# Designing a nanobody against TusB

A histidine on a strand of TusB offers a binder two kinds of chemistry: a flat ring to lie against and nitrogens for hydrogen bonds. Nearby are a helix bearing glutamates and several polar loops. The target is this protein from Gammaproteobacteria, and the binder is a 123-residue nanobody. Every complex here is modeled, and every binding outcome is a prediction, not a measurement.

Target sequence: MTLHLVTASPFSSPALEQCLAQLGDKDGILLLEDGVYALNAPSWQRRLNALNQPVYVLQSDCLARGMGESPALFHSVDMASVVELTLEYNNSLTWT

Starting nanobody: QVQLVESGGGLVQAGGSLRLSCAASESISSFKTMGWFRQAPGPEREFVATIWIGSGSTYYRNSVKGRFTISRDNAKNTVYLQMNNMKPEDTAVYYCAAANRLAVRFEEDYDYWGQGTQVTVSS

A model of the two together, with the target as the first chain:
Amino acid sequence: MTLHLVTASPFSSPALEQCLAQLGDKDGILLLEDGVYALNAPSWQRRLNALNQPVYVLQSDCLARGMGESPALFHSVDMASVVELTLEYNNSLTWT
Amino acid sequence: QVQLVESGGGLVQAGGSLRLSCAASESISSFKTMGWFRQAPGPEREFVATIWIGSGSTYYRNSVKGRFTISRDNAKNTVYLQMNNMKPEDTAVYYCAAANRLAVRFEEDYDYWGQGTQVTVSS
């Protein structure tokens, strides 16, 4: 069980595409930093919503970028919940 | 033994509202996650809504977003599902579930289940 941390925008980096290519069945995805910009693309929202794996979005990074609350399709998380998630997953990988 | 008891199901006309309650036999703060599933005639229970008890963070099935609201009342050891603008496709048995972790996706990730309450939406 791997928690994948995607920190780069899909508009400027292949990070999210590369993450999806290595996504295991029991894994999860955390969008943070510029990775939250995936939510500005309807095509990416549809792709992420089609996954069986959970997708989490760091609320503070959305707010810092002037974005509204994330779609209800994804868990909007605070930093305390990020810490708990990292403890529940066996390891993490960061995609930049 | 942890027991979850659903109530508030029944018959409602399309466009109407119902509020489901799930009463827990112990403090809901002892769980990390609670949620609602539903099963229409057919083999599969489908996810409806999840709430993380500590933070209050919520997550919804896309087809119910904007119509359904999950909430919690720690003092009453109860989780609610407010269902508005109901449609015939919402007809199902609704189940309450609880888990001792945040990372839940599927029904097998939940540790405790209620017996269900029937919701029927007439046209």
């Amino acid at each position: 069980m791997t928690l994948h941390l995607v920190t780069a925008s899909p508009f400027s980096s292949p990070a999210l595409e590369q993450c999806l290519a290595q996504l295991g069945d029991k894994d999860g995805i955390l969008l943070l930093e510029d990775g939250v910009y995936a939510l500005n693309a309807p095509s990416w929202q549809r792709r992420l919503n089609a996954l069986n794996q959970p997708v989490y979005v760091l609320q503070s990074d959305c707010l810092a970028r002037g974005m509204g609350e994330s779609p209800a399709l994804f868990h909007s998380v605070d930093m305390a919940s990020v810490v708990e998630l990292t403890l529940e997953y066996n390891n993490s990988l960061t995609w930049t | 033994q942890v027991q979850l008891v659903e109530s508030g199901g029944g018959l409602v006309q399309a466009g109407g509202s119902l509020r489901l309650s799930c009463a827990a036999s112990e403090s809901i703060s002892s769980f990390k996650t609670m949620g609602w599933f539903r099963q229409a005639p057919g083999p599969e229970r489908e996810f409806v809504a999840t709430i993380w008890i500590g933070s209050g963070s919520t997550y919804y099935r896309n087809s119910v977003k904007g119509r359904f609201t999950i909430s919690r009342d720690n003092a009453k050891n109860t989780v609610y599902l407010q269902m508005n603008n109901m449609k015939p496709e919402d007809t199902a048995v609704y189940y309450c579930a609880a888990a001792n972790r945040l990372a839940v996706r599927f029904e097998e990730d939940y540790d405790y289940w209620g017996q269900g309450t029937q919701v029927t939406v007439s046209s």

Residues are numbered sequentially along each chain, not by an antibody scheme. At the start, the binder's CDR2 loop meets the target around His75, while its CDR3 loop reaches target Glu88 and the loop around Asn52. Each candidate is compared with the parent sequence, the best design so far, and all edits are in the binder.

## CDR2 and the target's strands

What follows from Thr50Tyr/Arg101Asn/Phe106Thr, one edit in CDR2 and two in CDR3?

Result: The candidate comes out ahead in the prediction and becomes the parent sequence. Thr50 only grazes target His75, whereas Tyr50 lies against it and forms a hydrogen bond. Asn101 sits closer against target Glu88 than arginine does, and position 106 makes no lasting contact either way. The tyrosine is a plausible contributor, but this candidate cannot separate the edits.

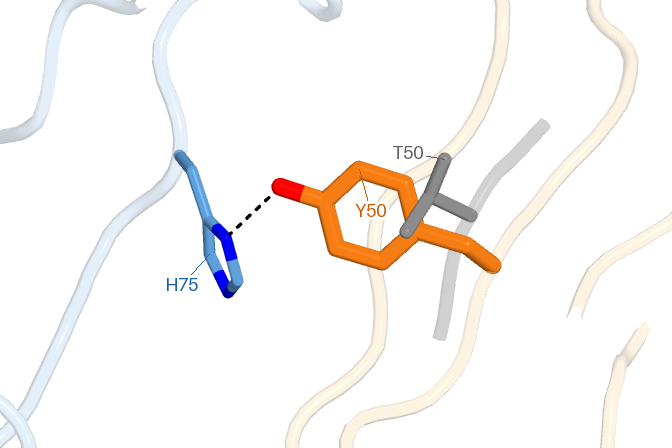
Thr50Tyr beside target His75, with the old side chain gray, the new one orange and target residues blue. The close-ups each come from a single predicted structure, whose polar contacts are dashed; some don't hold up in repeat predictions, and the text doesn't count them.

How does a larger ring fare at the same position, in Tyr50Trp?

Result: It is far inferior by the score. Tyrosine's stacking or side-on contact and its hydrogen bond with target His75 give way to a complex that cannot be modeled reliably. Tryptophan may be too bulky here, and it lacks the hydroxyl.

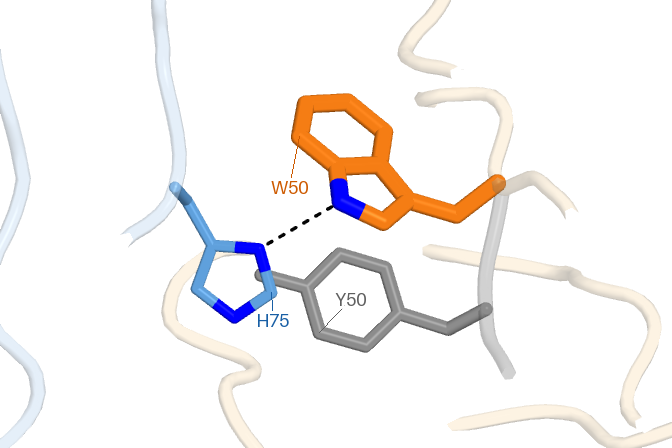
Tyr50Trp beside target His75.

What does Trp52Phe, a smaller aromatic in CDR2, do?

Result: The edit is expected to reduce affinity sharply in this parent sequence. Trp52 spans target Tyr56, His75, Val77, Ser81 and Leu85, a largely nonpolar patch where strands meet helix. With phenylalanine no dependable pose emerges, so lost coverage is only a possible explanation.

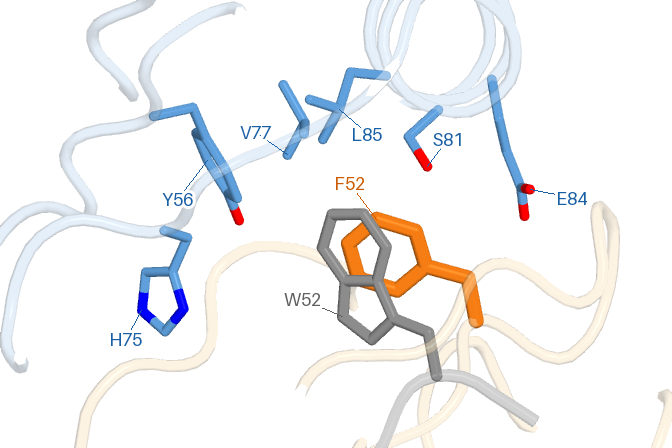
Trp52Phe among target Tyr56, His75, Val77, Ser81 and Leu85.

## Both loops, from the histidine to the acidic helix

What happens when Asn101Arg restores the original CDR3 residue?

Result: This candidate is superior by the score and is carried forward, keeping Tyr50 and Thr106. Asn101 rests against target Glu88, while Arg101 only brushes it, so the contacts do not explain the gain. A positive charge near the helix's glutamates may help at a distance.

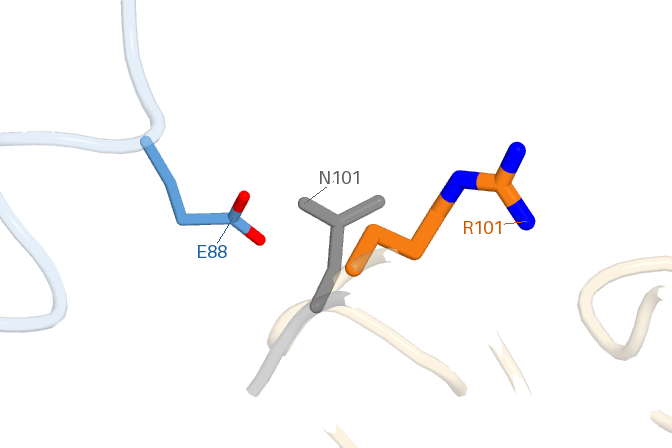
Asn101Arg near target Glu88.

How does the design respond to Tyr59Ser in CDR2?

Result: It falls far behind in the prediction. Tyr59 lies against target Leu73, Phe74 and His75 and hydrogen bonds to the Leu73 backbone; serine hardly reaches His75. The binder shifts, gaining contacts with target Asn49 and Lys26 but losing those of Trp52 with Ser81 and of the Leu102 side chain with Glu88. A hydroxyl apparently cannot stand in for a ring.

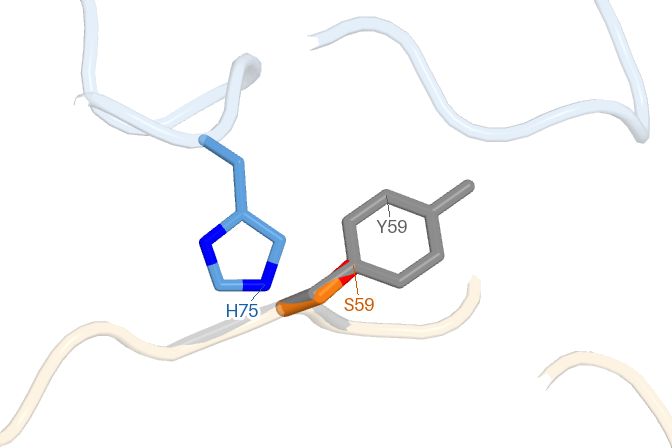
Tyr59Ser near target His75, with the old binder laid onto the new pose.

What comes of Gly54Arg/Ser57Arg/Leu102Met, spread over CDR2 and CDR3?

Result: A large reduction in affinity is expected. In the parent sequence, Gly54 skims target Glu84, Ser57 hydrogen bonds to target His75, and Leu102 rests on the helix's glutamates. The candidate has no trustworthy pose. Two long arginines could crowd CDR2, but no single edit can be blamed.

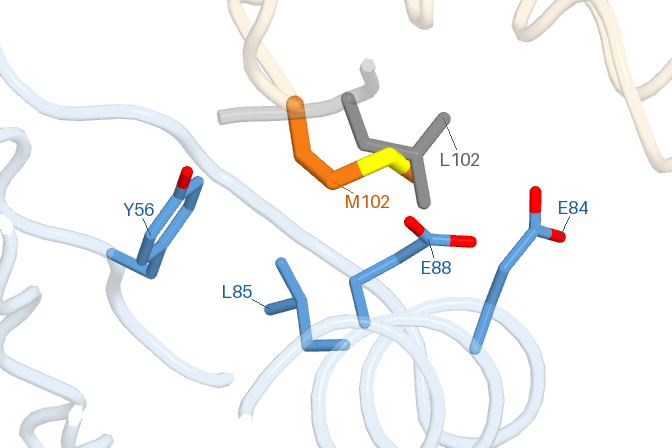
Leu102Met among target Tyr56, Glu84, Leu85 and Glu88.

What is the effect of Thr106Phe, a return to the starting residue in CDR3?

Result: The candidate is inferior by the score. Thr106 has no persistent contact, and Phe106 merely grazes target Asp25, an unpromising partner for a nonpolar ring. Elsewhere, the Leu102 side chain leaves target Glu88 as Ala103 moves against it. Threonine's advantage may therefore be indirect, through the shape of the loop.

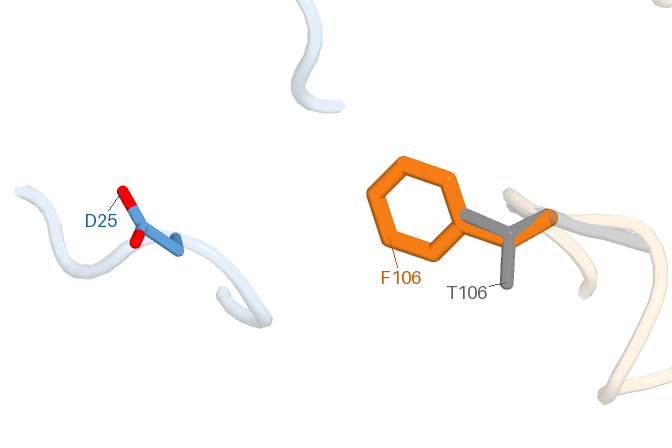
Thr106Phe near target Asp25, with the old binder laid onto the new pose.

And what of Tyr50Thr, the corresponding reversal in CDR2?

Result: The prediction puts it far behind. Threonine scarcely reaches target His75, giving up both the ring contact and the hydrogen bond. This isolates the value of Tyr50: with smaller and larger replacements both faring poorly, tyrosine seems to have the size and chemistry that suit the histidine.

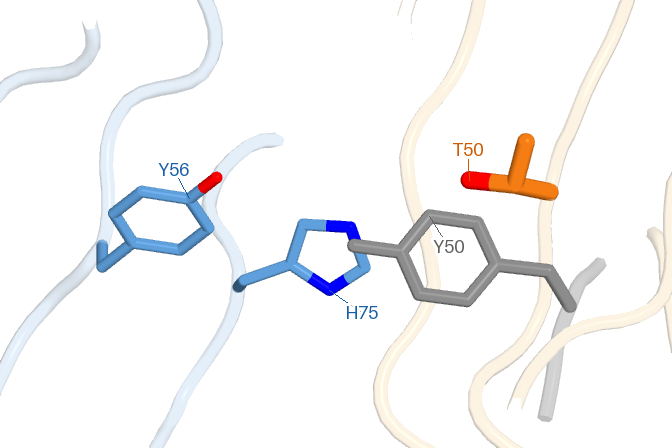
Tyr50Thr beside target Tyr56 and His75.

## CDR3 along the target's loop and helix

How does Arg105Tyr, trading a charge for a ring, compare?

Result: The two are about level by the score, and Arg105 stays. Arginine hydrogen bonds to the backbone of target Asn49 and Leu51 and lies along Asn52, Gln53 and Pro54. Tyrosine loses those bonds but covers the same stretch, suggesting that surface coverage matters more here than charge.

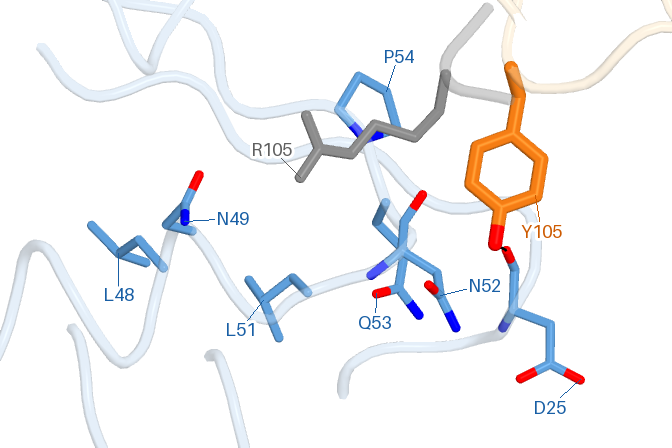
Arg105Tyr beside target Asn49, Leu51, Asn52, Gln53 and Pro54.

What does proline do there, in Arg105Pro?

Result: It is expected to reduce affinity greatly, and the complex has no reliable pose. Proline lacks the reach with which arginine and tyrosine cover target Asn52 to Pro54. It also restricts the backbone, which may distort CDR3.

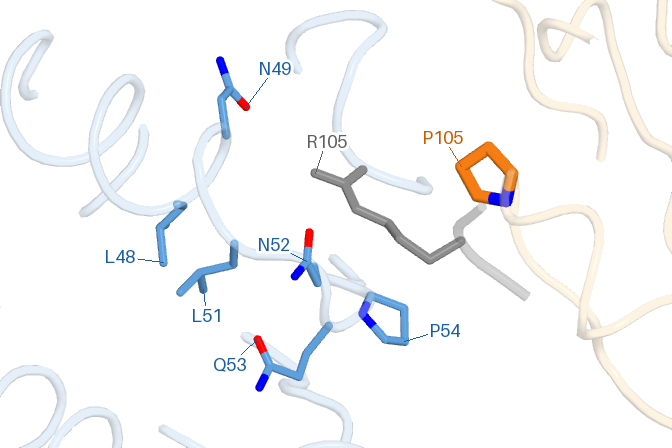
Arg105Pro beside the target stretch from Leu48 to Pro54.

How does a small polar residue fare in Leu102Ser?

Result: It comes out far behind in the prediction. Leu102 lies against target Glu84 and Glu88, with its backbone hydrogen bonded to Glu88. Serine keeps that bond and adds side-chain bonds to both glutamates. These probably gain little over bonds to water, while leucine's nonpolar cover is lost.

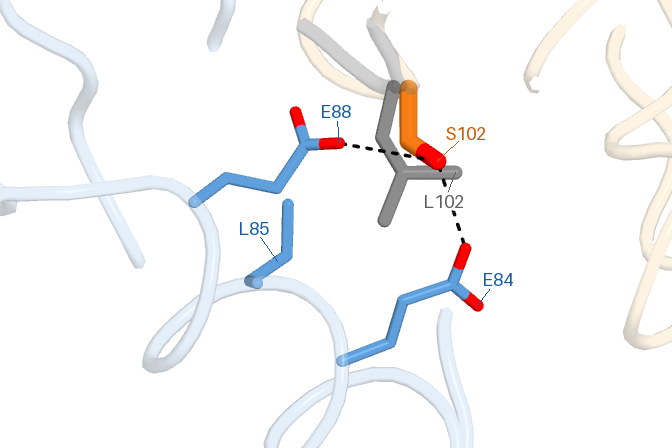
Leu102Ser beside target Glu84, Leu85 and Glu88.

What follows from enlarging its neighbor with Ala103His?

Result: The edit is expected to reduce affinity. Histidine retains alanine's backbone hydrogen bond to target Glu88 and its contact with Tyr89, and also presses against Glu88. No lost contact accounts for the decline, though the larger, polar ring may be costly to accommodate.

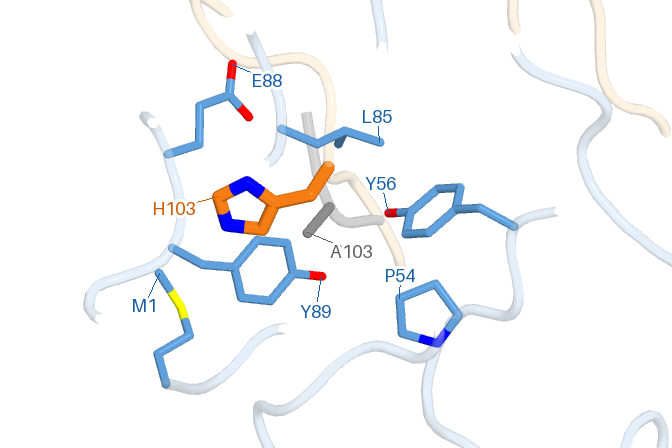
Ala103His among target Met1, Pro54, Tyr56, Leu85, Glu88 and Tyr89.

## Where strands, helix and loops meet

What does Trp52Tyr do in CDR2?

Result: By the score, it is inferior. Tyrosine only skims target Tyr56, His75, Val77 and Leu85, all of which tryptophan covers closely, and binder Ser57 loses its hydrogen bond to His75. The hydroxyl may sit awkwardly in this largely nonpolar patch.

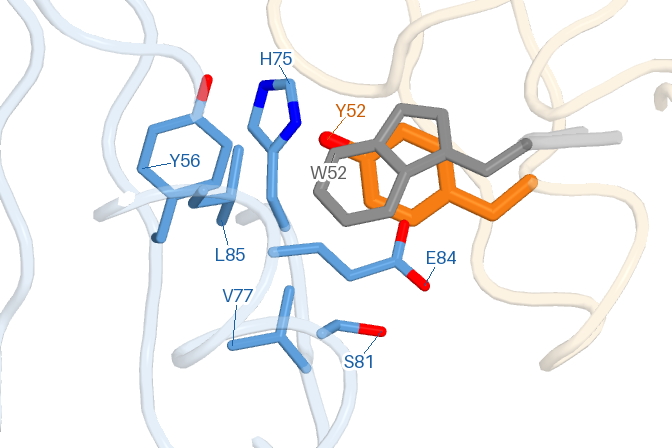
Trp52Tyr among target Tyr56, His75, Val77, Ser81 and Leu85.

How does the combination Ser55Gly/Ser57Gln/Arg101Ile fare?

Result: It trails in the prediction. Gly55 gives up serine's faint contact with target Ser81 and Glu84, and Gln57 hydrogen bonds to target Asp78 instead of His75. Ile101 rests against target Glu88 but removes a positive charge. Any of these could contribute to the loss.

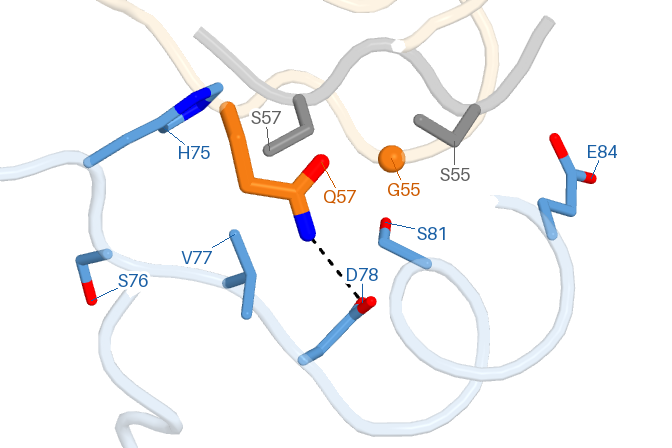
Ser57Gln and Ser55Gly near target His75, Asp78, Ser81 and Glu84.

What about an aromatic in CDR3, with Leu102Tyr?

Result: Lower affinity is expected. Tyrosine keeps leucine's contacts with target Glu84 and Glu88, including the backbone bond, so these offer no explanation. Taken with the serine result, this suggests a preference for a medium-sized aliphatic side chain.

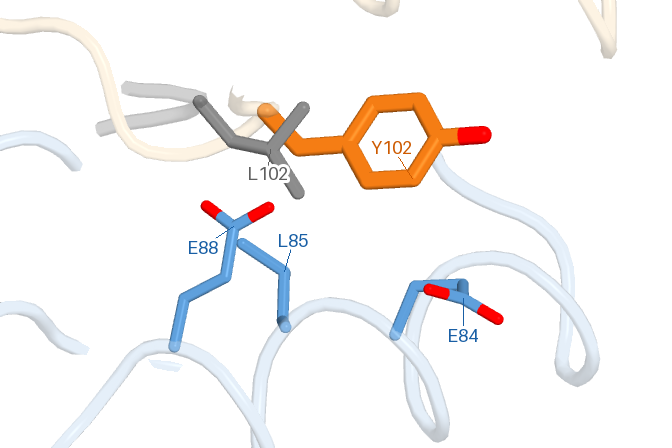
Leu102Tyr beside target Glu84, Leu85 and Glu88.

How does Trp52Phe fare now that the parent sequence carries Arg101?

Result: It comes out about even in the prediction, and Trp52 is retained. Phenylalanine touches target His75 and Ser81, a smaller area than tryptophan covers, while binder Leu102 moves from Glu88 toward Leu85. The same edit fares far worse alongside Asn101, which may reflect context or uncertainty in the modeling. Tryptophan is the steadier choice, but does not appear indispensable.

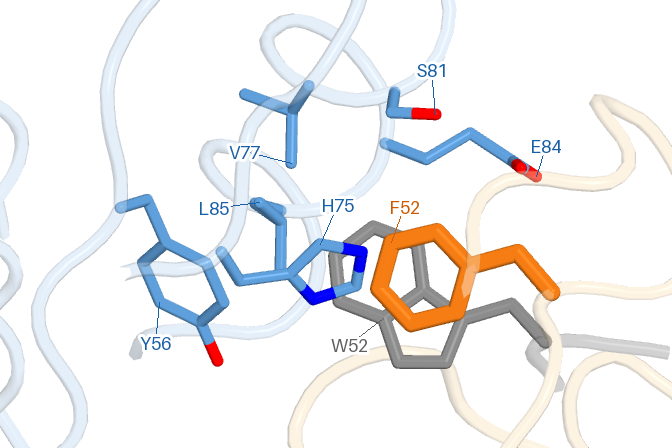
Trp52Phe beside target Tyr56, His75, Val77, Ser81 and Leu85.

What does an added methyl group do in Ser57Thr?

Result: The candidate is inferior by the score. Serine hydrogen bonds to target His75, whereas threonine only brushes Ser76. The branched side chain may keep the hydroxyl from pointing toward the histidine.

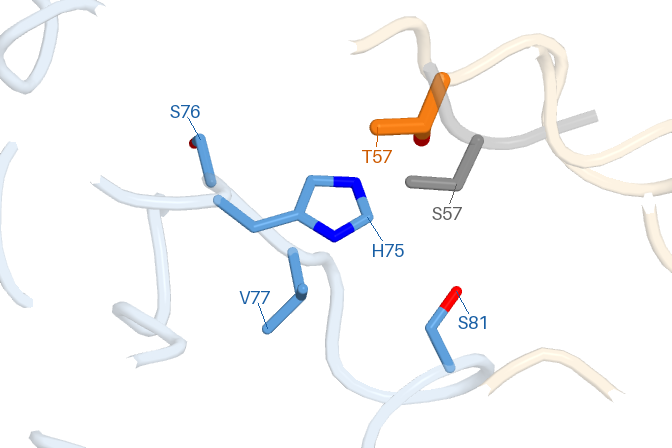
Ser57Thr near target His75 and Ser76.

What happens when Tyr59Phe removes a hydroxyl from CDR2?

Result: The edit is expected to enhance affinity, and the candidate becomes the parent sequence. The binder shifts, and the ring leaves target Leu73, Phe74 and His75 for Gln53 and Pro54. The framework gains hydrogen bonds, from binder Asn62 to target Ala50 and Asn52 and from binder Lys65 to target Asn49.

These changes apparently outweigh the loss of binder Lys32's salt bridge to target Glu88 and of the contacts of Trp52 with Ser81 and the Leu102 side chain with Glu88. Serine also shifts the pose yet fares poorly, so keeping the ring seems important.

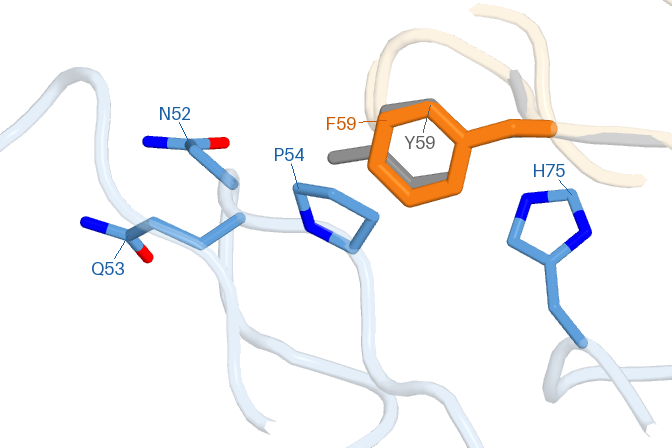
Tyr59Phe with target Asn52, Gln53, Pro54 and His75, the old binder laid onto the new pose.

What comes of Tyr50Thr/Phe59Tyr/Asn100Leu, across CDR2 and CDR3?

Result: It lands far behind in the prediction. Thr50 hydrogen bonds to target His75 but lacks the ring contact. Tyr59 returns to target Phe74 and His75, and binder Asn62 loses its bonds to Ala50 and Asn52. Position 100 has no lasting contact either way. The loss agrees with the single edits at 50 and 59, leaving the effect of Leu100 unknown.

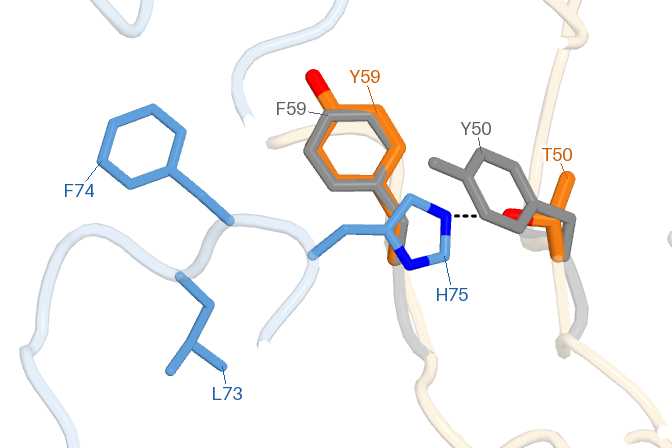
Phe59Tyr and Tyr50Thr near target Leu73, Phe74 and His75, with the old binder laid onto the new pose.

## The whole interface

The best design carries Thr50Tyr/Tyr59Phe/Phe106Thr. It is far superior to the starting nanobody by the score, and its interface is modeled with confidence.

Final nanobody: QVQLVESGGGLVQAGGSLRLSCAASESISSFKTMGWFRQAPGPEREFVAYIWIGSGSTFYRNSVKGRFTISRDNAKNTVYLQMNNMKPEDTAVYYCAAANRLAVRTEEDYDYWGQGTQVTVSS

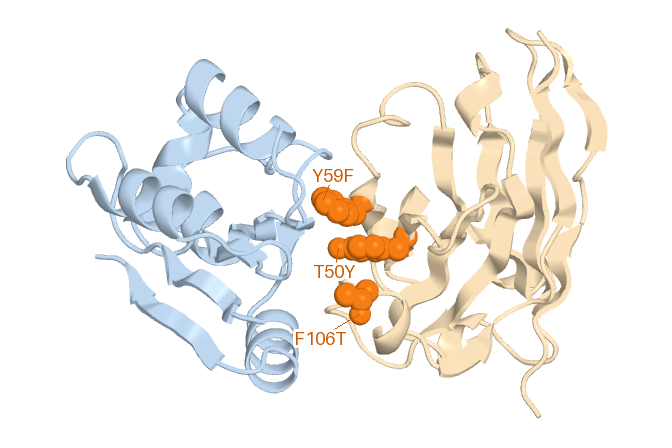
The final complex, with the target pale blue, the binder pale orange and side chains that differ from the start as orange spheres.

Around target His75, the predictions favor tyrosine at binder position 50, supplying both a ring and a hydrogen bond, and a small serine at 57. Tryptophan at 52 most consistently suits the patch formed with target Tyr56, Val77 and Leu85. Phenylalanine at 59 is favored against target Gln53 and Pro54, in a pose that lets framework Asn62 and Lys65 hydrogen bond to the target.

Along the acidic helix, the predictions favor binder Arg101, Leu102 and Ala103, which all hydrogen bond with target Glu88 in the final model, while binder Lys32 pairs with Glu84. Position 105 suits a large side chain, arginine or tyrosine, along the target's loop. Threonine is preferred to phenylalanine at 106, where it ends up against target Lys26.

The predictions disfavor threonine or tryptophan at binder position 50, tyrosine at 52, threonine at 57, serine at 59, serine or tyrosine at 102, histidine at 103 and proline at 105. Overall, they favor rings and nonpolar side chains sized to their sites over extra bulk or extra hydrogen bonds alone.